# Reshaping a nanobody against a clostridial CpXC protein

The target is a CpXC domain-containing protein from Clostridia: MGLWGKDIARTKYVGQVYVDQLSSVKKEKETLQRIAVRCENCGNNDYYSIYETSRLFRVLNISLVQCDTVYYFSCPECNFGFKLELEEFKVLEQIALINSKYLEGHISKSEFESSLRSM

The starting nanobody, numbered sequentially along its chain: QVQLVESGGGLVQTGDSLRLSCAASGRISSDYVMGWFRQAPGKERELVAAIFLSDDRTYYADFAKGRFTISRDNAKNMLYLRMSSLKPEDTAVYYCAAQANVLTFNQAEAYDYWGQGTQVTVSS

Predicted structure:
């Protein structure tokens, strides 16, 4: 029985991954075979949001110690979520980072496309 | 800030029906999601059903579809789970849960508030 109901939870938004990117990477990587390309709940075909939740315990009022980290993605249309294994998360995190850099204007369209191809 | 208390569990036989109740207190707004999770020995908590308080939209785990019904009474701050056609595989501790900042409805890790749980045991 876990203690996560008695601790401090911290959730971090990691980024987003588009359905067409997921579809392309699945052709080349077995790591993502468990992951449905479209949302299984509502059929959304745009993107997923990726989150990381960590649970922290207070130790003798001195420091917080991280106990568990869970990764998941969520459909922005219906909030259906899928828990990610670490290896799945590592691949999706790289895609999300490239997307964020492009969306924030830090890389050009040419650099964006090149970065996705070199994954 | 939010307290949840489950009741209505017990020992029943295969094929029986049972209604679980969850009394909520504290500040719960219309942008919350509430849900029922269950945990059998040696397994992780899993979603049974969820309801969005904004529009009463509901979602069910595959094992619950056609057998279980989530509902609420907003005036009484009550959440219900009516379970029918119970099977031994439904034996678990059932938890009421609430999520203030909705990220995902079906992952236990996203829920902020939890009840203490109520045991349901289905004998063959």
């Amino acid at each position: 029985m876990g203690l996560w109901g008695k601790d401090i939870a911290r959730t971090k938004y990691v980024g987003q991954v588009y359905v067409d990117q997921l579809s392309s990477v699945k052709k080349e990587k077995e790591t993502l075979q468990r992951i449905a390309v479209r949302c299984e709940n509502c059929g959304n075909n745009d993107y997923y949001s990726i989150y990381e939740t960590s649970r922290l315990f207070r130790v003798l009022n001195i420091s917080l110690v991280q106990c568990d980290t869970v990764y998941y993605f969520s459909c922005p249309e219906c909030n259906f979520g899928f828990k990610l294994e670490l290896e799945e998360f590592k691949v999706l995190e790289q895609i999300a980072l490239i997307n964020s850099k492009y969306l924030e204007g830090h890389i050009s369209k040419s650099e964006f496309e090149s970065s996705l191809r070199s994954m | 800030q939010v307290q949840l208390v489950e009741s209505g569990g017990g020992l029943v036989q295969t094929g029986d029906s049972l209604r679980l109740s969850c009394a909520a207190s504290g500040r719960i707004s219309s942008d919350y999601v509430m849900g029922w999770f269950r945990q059998a020995p040696g397994k992780e908590r899993e979603l049974v059903a969820a309801i969005f308080l904004s529009d009463d939209r509901t979602y069910y785990a595959d094992f619950a579809k056609g057998r279980f019904t989530i509902s609420r009474d907003n005036a009484k701050n009550m959440l219900y789970l009516r379970m029918s056609s119970l099977k031994p595989e439904d034996t678990a501790v059932y938890y009421c849960a609430a999520q203030a900042n909705v990220l995902t409805f079906n992952q236990a890790e996203a829920y902020d508030y939890w009840g203490q749980g109520t045991q349901v045991t289905v004998s063959s």

All structures and binding outcomes here are computed predictions, and none has been measured.

## V102Q/T104S

In the binder's CDR3 loop, Val102 rests against target Asn79, while Thr104 touches Tyr72 and hydrogen-bonds to the backbone of Asn79 and Gly81. Is V102Q/T104S predicted to bind more strongly or more weakly than the start?

Far more weakly, with no reliable placement on the target. Serine keeps threonine's hydroxyl but drops its methyl, and glutamine is longer and more polar than valine. Either could be responsible.

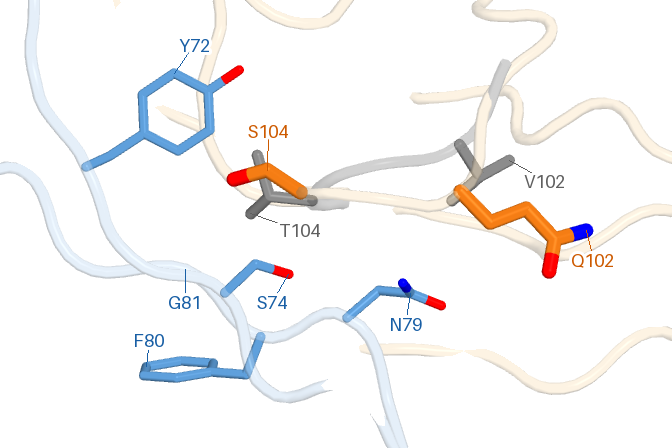
V102Q/T104S overlaid on the earlier pose near target Tyr72, Asn79 and Gly81, with old side chains gray, new ones orange and target residues blue. In every panel, a dashed line is a polar contact in that particular model; only those that persist from model to model count as bonds in the text.

## F52L/Y59G

In CDR2, Phe52 grazes target Cys78 and Asn79, and Tyr59 leans on Asn41. In which direction does F52L/Y59G push predicted binding?

Sharply downward, leaving no trustworthy model of the complex. Losing two aromatic rings may remove support for the binder's loops as well as target contact.

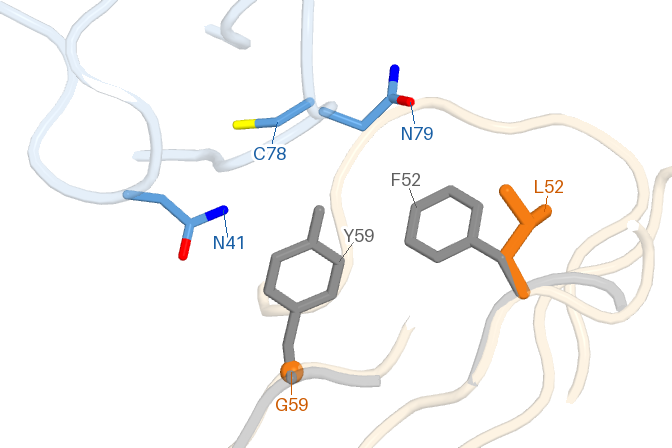
F52L/Y59G overlaid on the earlier pose beside target Asn41, Cys78 and Asn79.

## L103G/T104S

Binder Leu103 lies against target Thr11 and Tyr51, and its backbone hydrogen-bonds to Ser74 and Asn79. Thr104 sits against Tyr72. With L103G/T104S, would modelled binding suffer?

Yes, badly, and the binding position becomes uncertain. Glycine removes a hydrophobic side chain and loosens the backbone, a plausible cause, though T104S may share the blame.

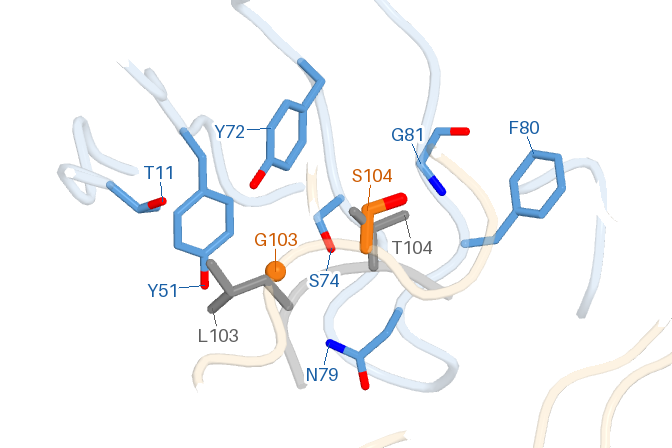
L103G/T104S near target Thr11, Tyr51, Tyr72 and Asn79.

## L103I

This mutant changes only Leu103, the neighbor of target Thr11 and Tyr51, to its isomer. Does L103I give the target a stronger predicted partner?

Yes, and it becomes the best design so far. Ile103 keeps both neighbors and the backbone bond to Ser74, and adds Tyr72. Its bond to Asn79 disappears, and Thr104 trades its hydrogen bonds for packing on Gly81. Branching nearer the backbone probably fits these target tyrosines better.

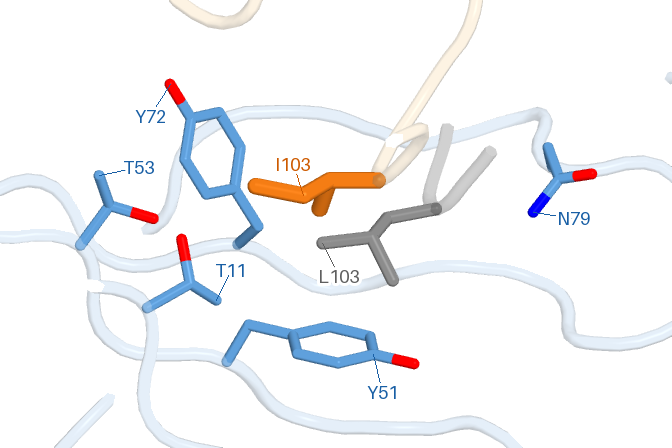
L103I among target Thr11, Tyr51 and Tyr72.

## F105W

Binder Phe105 covers target Cys78, Asn79 and Phe80, sharing a backbone-to-backbone hydrogen bond with Asn79. How does F105W affect computed binding?

Hardly at all, so the L103I design stays. Tryptophan retains the Asn79 and Phe80 contacts and hydrogen-bonds to the Cys78 backbone, while binder Tyr59 loses touch with Asn41. The site seems to accept either ring.

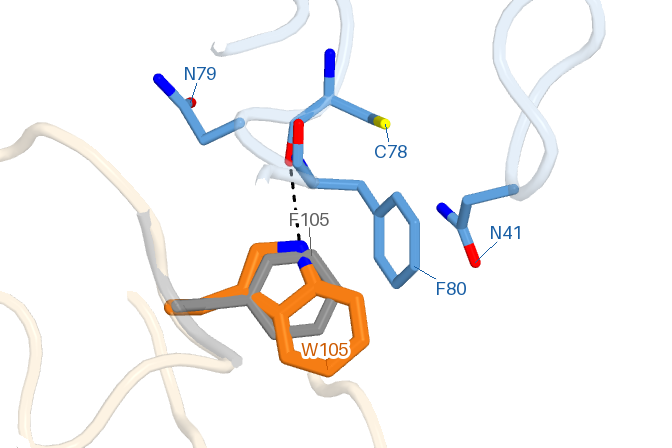
F105W beside target Cys78, Asn79 and Phe80.

## N106S

Binder Asn106 sits against target Phe80 and hydrogen-bonds to the Gly81 backbone. Is the N106S mutant expected to be stronger or weaker?

Weaker, so Asn106 stays. Serine makes the same contacts, and Thr104 even recovers its hydrogen bonds in place of packing on Gly81. The contacts don't explain the drop, though the larger amide may fill the space better.

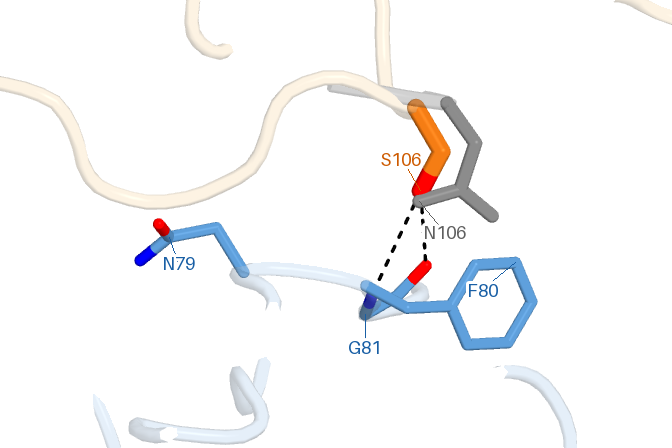
N106S next to target Phe80 and Gly81.

## F105R/N106W

Binder Phe105 and Asn106 together span the target from Cys78 to Gly81. Which way does F105R/N106W move predicted binding?

Far down, with no convincing docked arrangement. A charge replaces the ring on target Phe80, and a bulky ring replaces a compact amide. Either might disrupt this close fit.

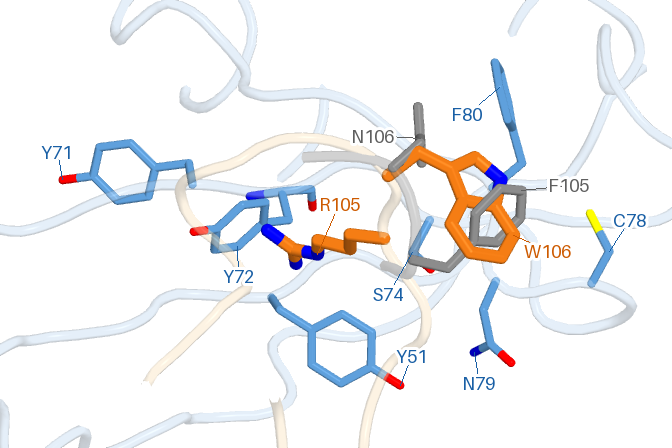
F105R/N106W overlaid on the earlier pose near target Cys78, Asn79 and Phe80.

## F52N/N106I

In the best design so far, Phe52 rests on target Asn79, and Asn106 bonds to the Gly81 backbone. Would F52N/N106I hurt modelled binding?

Yes, severely, and the nanobody finds no dependable position. Isoleucine's side chain cannot hydrogen-bond, and asparagine lacks phenylalanine's broad face, so both replacements are suspects.

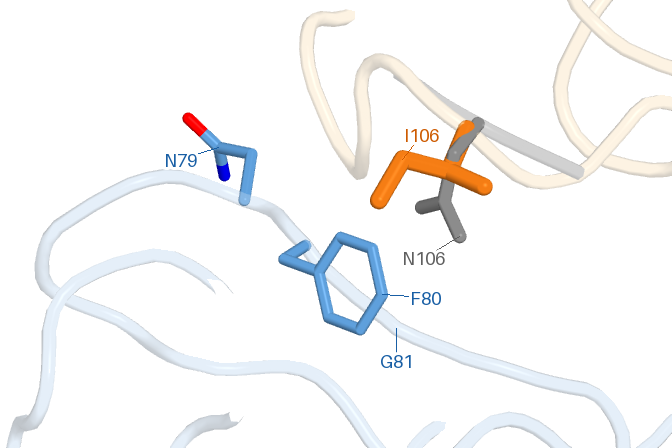
N106I overlaid on the earlier pose by target Asn79, Phe80 and Gly81.

## F52Y/F105D

Binder Phe52 and Phe105 both touch target Asn79, and Phe105 also meets Cys78 and Phe80. Is F52Y/F105D predicted to make a stronger partner?

No, a much weaker one, whose placement is unresolved. Tyrosine adds just a hydroxyl, so aspartate looks the likelier problem: it puts a charge, costly to bury, where a ring met Phe80.

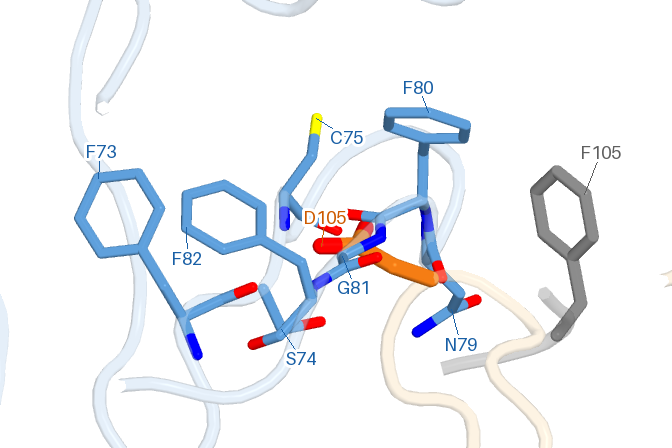
F105D overlaid on the earlier pose near target Asn79, Phe80 and Gly81.

## T104A

In the best design so far, Thr104 nestles against target Tyr72 and Gly81. What does T104A do to predicted binding?

Essentially nothing, and threonine is kept. Alanine touches the same residues, suggesting that a small side chain is enough here and the hydroxyl is dispensable.

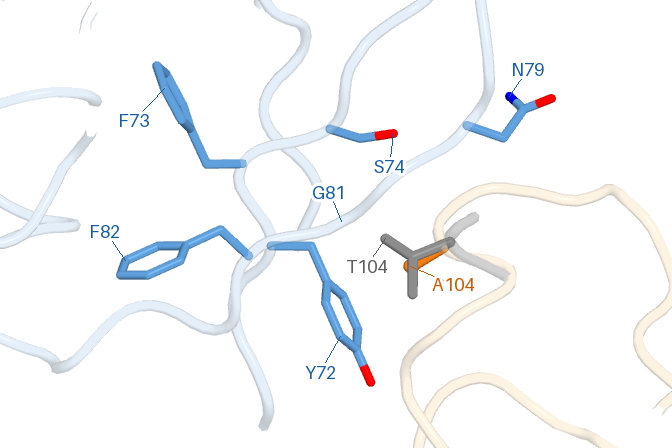
T104A against target Tyr72 and Gly81.

## R57L/Q107D

Arg57 in CDR2 only brushes target Glu77, Cys78 and Asn79. Gln107 in CDR3 touches Gly81 and Phe82 and hydrogen-bonds to the Gly81 backbone. Does R57L/Q107D come out stronger or weaker in the prediction?

Much weaker, without a credible bound structure. Aspartate may be too short and too charged to lie beside Phe82, and removing a positive charge near Glu77 could also matter.

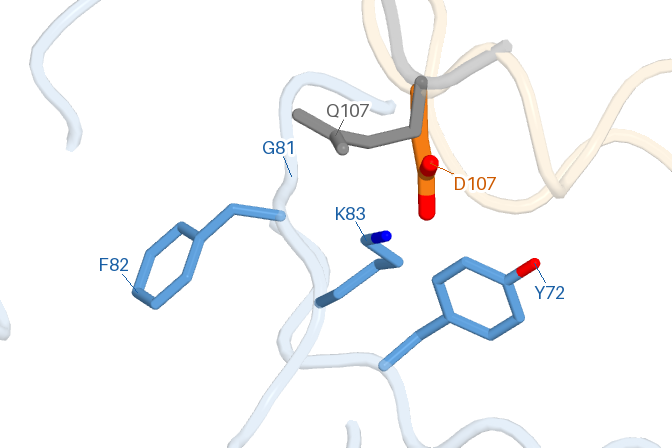
Q107D overlaid on the earlier pose near target Gly81 and Phe82.

## T104K/N106L

Binder Thr104 and Asn106 flank target Gly81, touching Tyr72 and Phe80 respectively. Where does T104K/N106L send computed binding?

Steeply downward, and no clear binding mode remains. Lysine may overcrowd a spot where alanine suffices, while leucine gives up the side-chain hydrogen bond to Gly81. This mutant cannot separate the two effects.

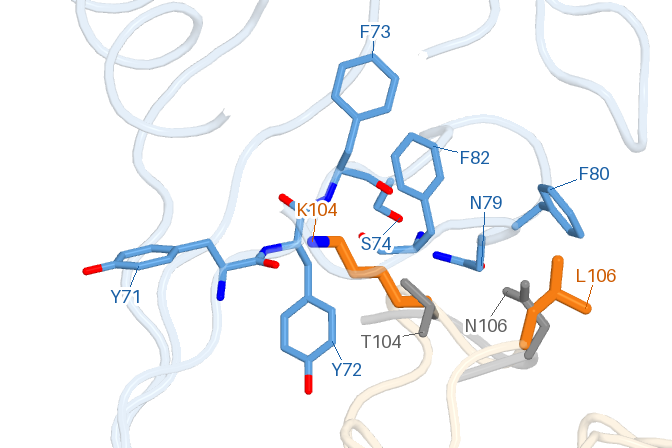
T104K/N106L overlaid on the earlier pose near target Tyr72, Asn79 and Phe80.

## V102T/Q107L

Binder Val102 contacts target Asn79, and Gln107 lies along Gly81 and Phe82, bonded to the Gly81 backbone. Would predicted binding suffer with V102T/Q107L?

No, it improves, making this the best design so far. Leu107 loses the hydrogen bond but reaches Tyr72 as well as Gly81 and Phe82, while Thr102 only skims Asn79. Thr104 regains its hydrogen bonds, and some packing by binder Tyr59, Thr104 and Phe105 is lost. A hydrophobic side chain between two target rings is an appealing explanation, but neither replacement is tested alone.

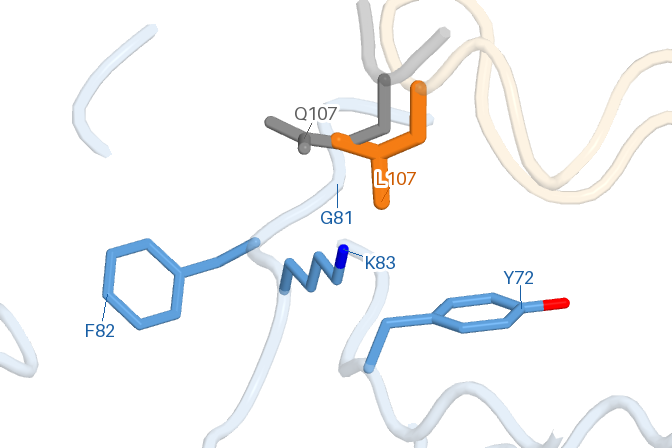
Q107L among target Tyr72, Gly81 and Phe82.

## F52Y/F105W

Binder Phe52 still rests on target Asn79, and Phe105 on Asn79 and Phe80. Does F52Y/F105W offer a stronger modelled partner than the best design so far?

Yes, and both replacements carry forward. Tyr52 stays on Asn79. Trp105 adds contact with Asn41 and a hydrogen bond to the Cys78 backbone, though the backbone bond to Asn79 goes. Binder Asn101 now bonds to Tyr72, and Thr104 again swaps its hydrogen bonds for packing.

F105W alone made little difference earlier, so the gain may come from Tyr52, from the pair, or from the changed CDR3 around them.

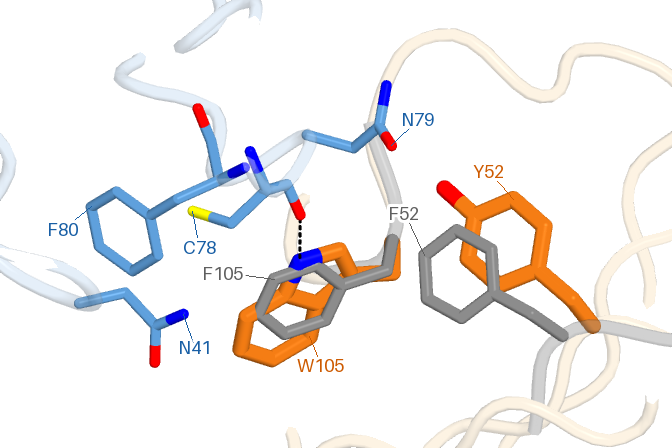
F52Y/F105W around target Asn41, Cys78, Asn79 and Phe80.

## E109V

Glu109 in CDR3 forms a salt bridge with target Lys83, touches Val70, and hydrogen-bonds through its backbone to Arg55. How is predicted binding affected by E109V?

It holds about level, so Glu109 remains. Valine keeps the backbone bond and settles against Thr53, Val70 and Tyr72, while several hydrogen bonds rearrange elsewhere. The new packing may offset the lost salt bridge.

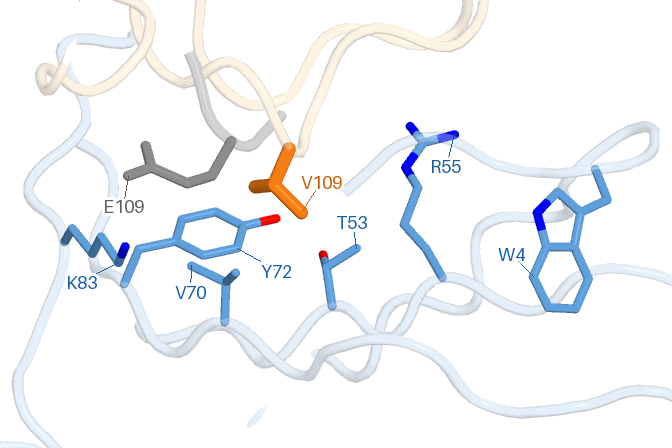
E109V near target Thr53, Arg55, Val70, Tyr72 and Lys83.

## Y52N

Binder Tyr52 leans against target Asn79. Is Y52N expected to bind more strongly or more weakly?

More weakly, so tyrosine stays. Asn52 makes no consistent target contact. Ile103 loses a backbone bond to Asn79, and Thr104 comes off Tyr72, although its hydrogen bonds return. The ring may help seat CDR3 as well as touching the target.

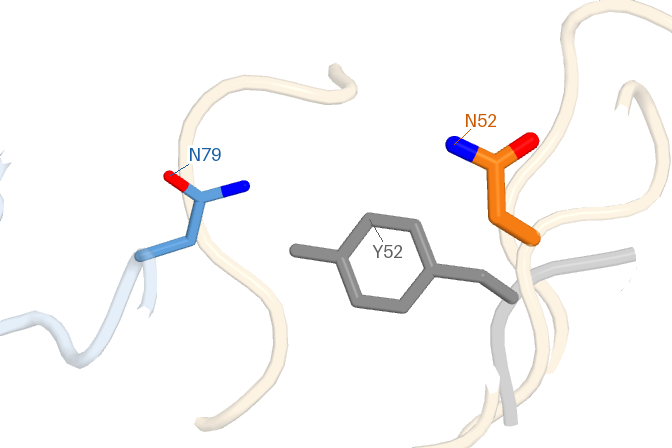
Y52N beside target Asn79.

## L107D/Y111Q

Binder Leu107 contacts target Tyr72, Gly81, Phe82 and Lys83, while Tyr111, further along CDR3, grazes Arg55. In which direction does L107D/Y111Q shift predicted binding?

Far downward, with no believable complex. Aspartate at 107 again accompanies a large loss, even with Lys83 nearby, which fits a preference for nonpolar contact. Losing Tyr111's ring may contribute too.

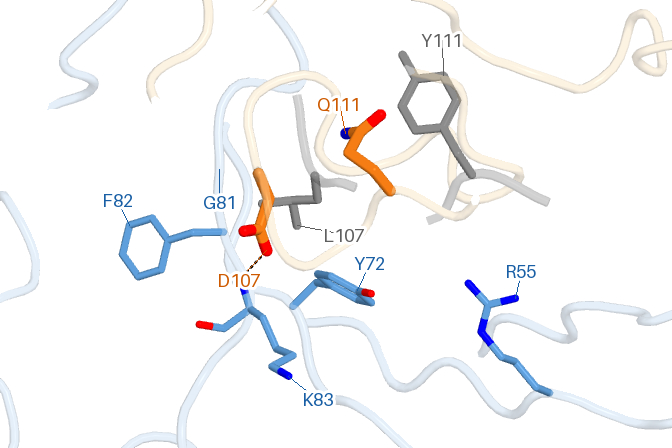
L107D/Y111Q overlaid on the earlier pose near target Arg55, Tyr72, Phe82 and Lys83.

## What this target wants

The best design overall carries F52Y/V102T/L103I/F105W/Q107L. It is predicted to bind far better than the start, with a confidently modelled interface.

Its sequence is: QVQLVESGGGLVQTGDSLRLSCAASGRISSDYVMGWFRQAPGKERELVAAIYLSDDRTYYADFAKGRFTISRDNAKNMLYLRMSSLKPEDTAVYYCAAQANTITWNLAEAYDYWGQGTQVTVSS

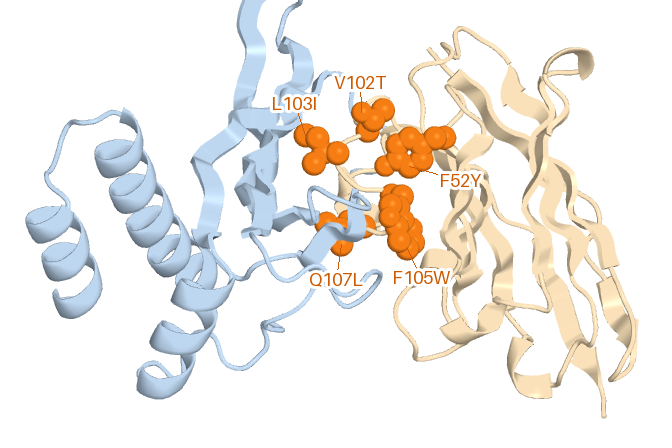
The final complex, with the target pale blue, the binder pale orange and side chains that differ from the start as orange spheres.

The predictions favor a CDR3 that lies along the target strand from Asn79 to Lys83 and packs against nearby Tyr51 and Tyr72. Binder positions 103 to 107 carry most of that interface. They favor isoleucine at 103 against Tyr51, a small residue at 104 over Tyr72 and Gly81, and an aromatic ring at 105 on Asn79 and Phe80. Asparagine suits 106, where it bonds to the Gly81 backbone, and leucine appears to suit 107, between Tyr72 and Phe82.

Around this core, the models favor an aromatic residue at binder position 52 against target Asn79. Position 109 accepts either glutamate's salt bridge or valine's packing, and binder Asp112 pairs with target Arg55, though it is never varied.

The predictions argue against shrinking 52 or 106 to asparagine and serine respectively. They also discourage glycine at 103, charges at 104, 105 or 107, and hydrophobic residues at 106, although those warnings all come from double mutants. Extra hydrogen bonds alone are a poor guide: those made by Thr104 appear in both better and worse designs.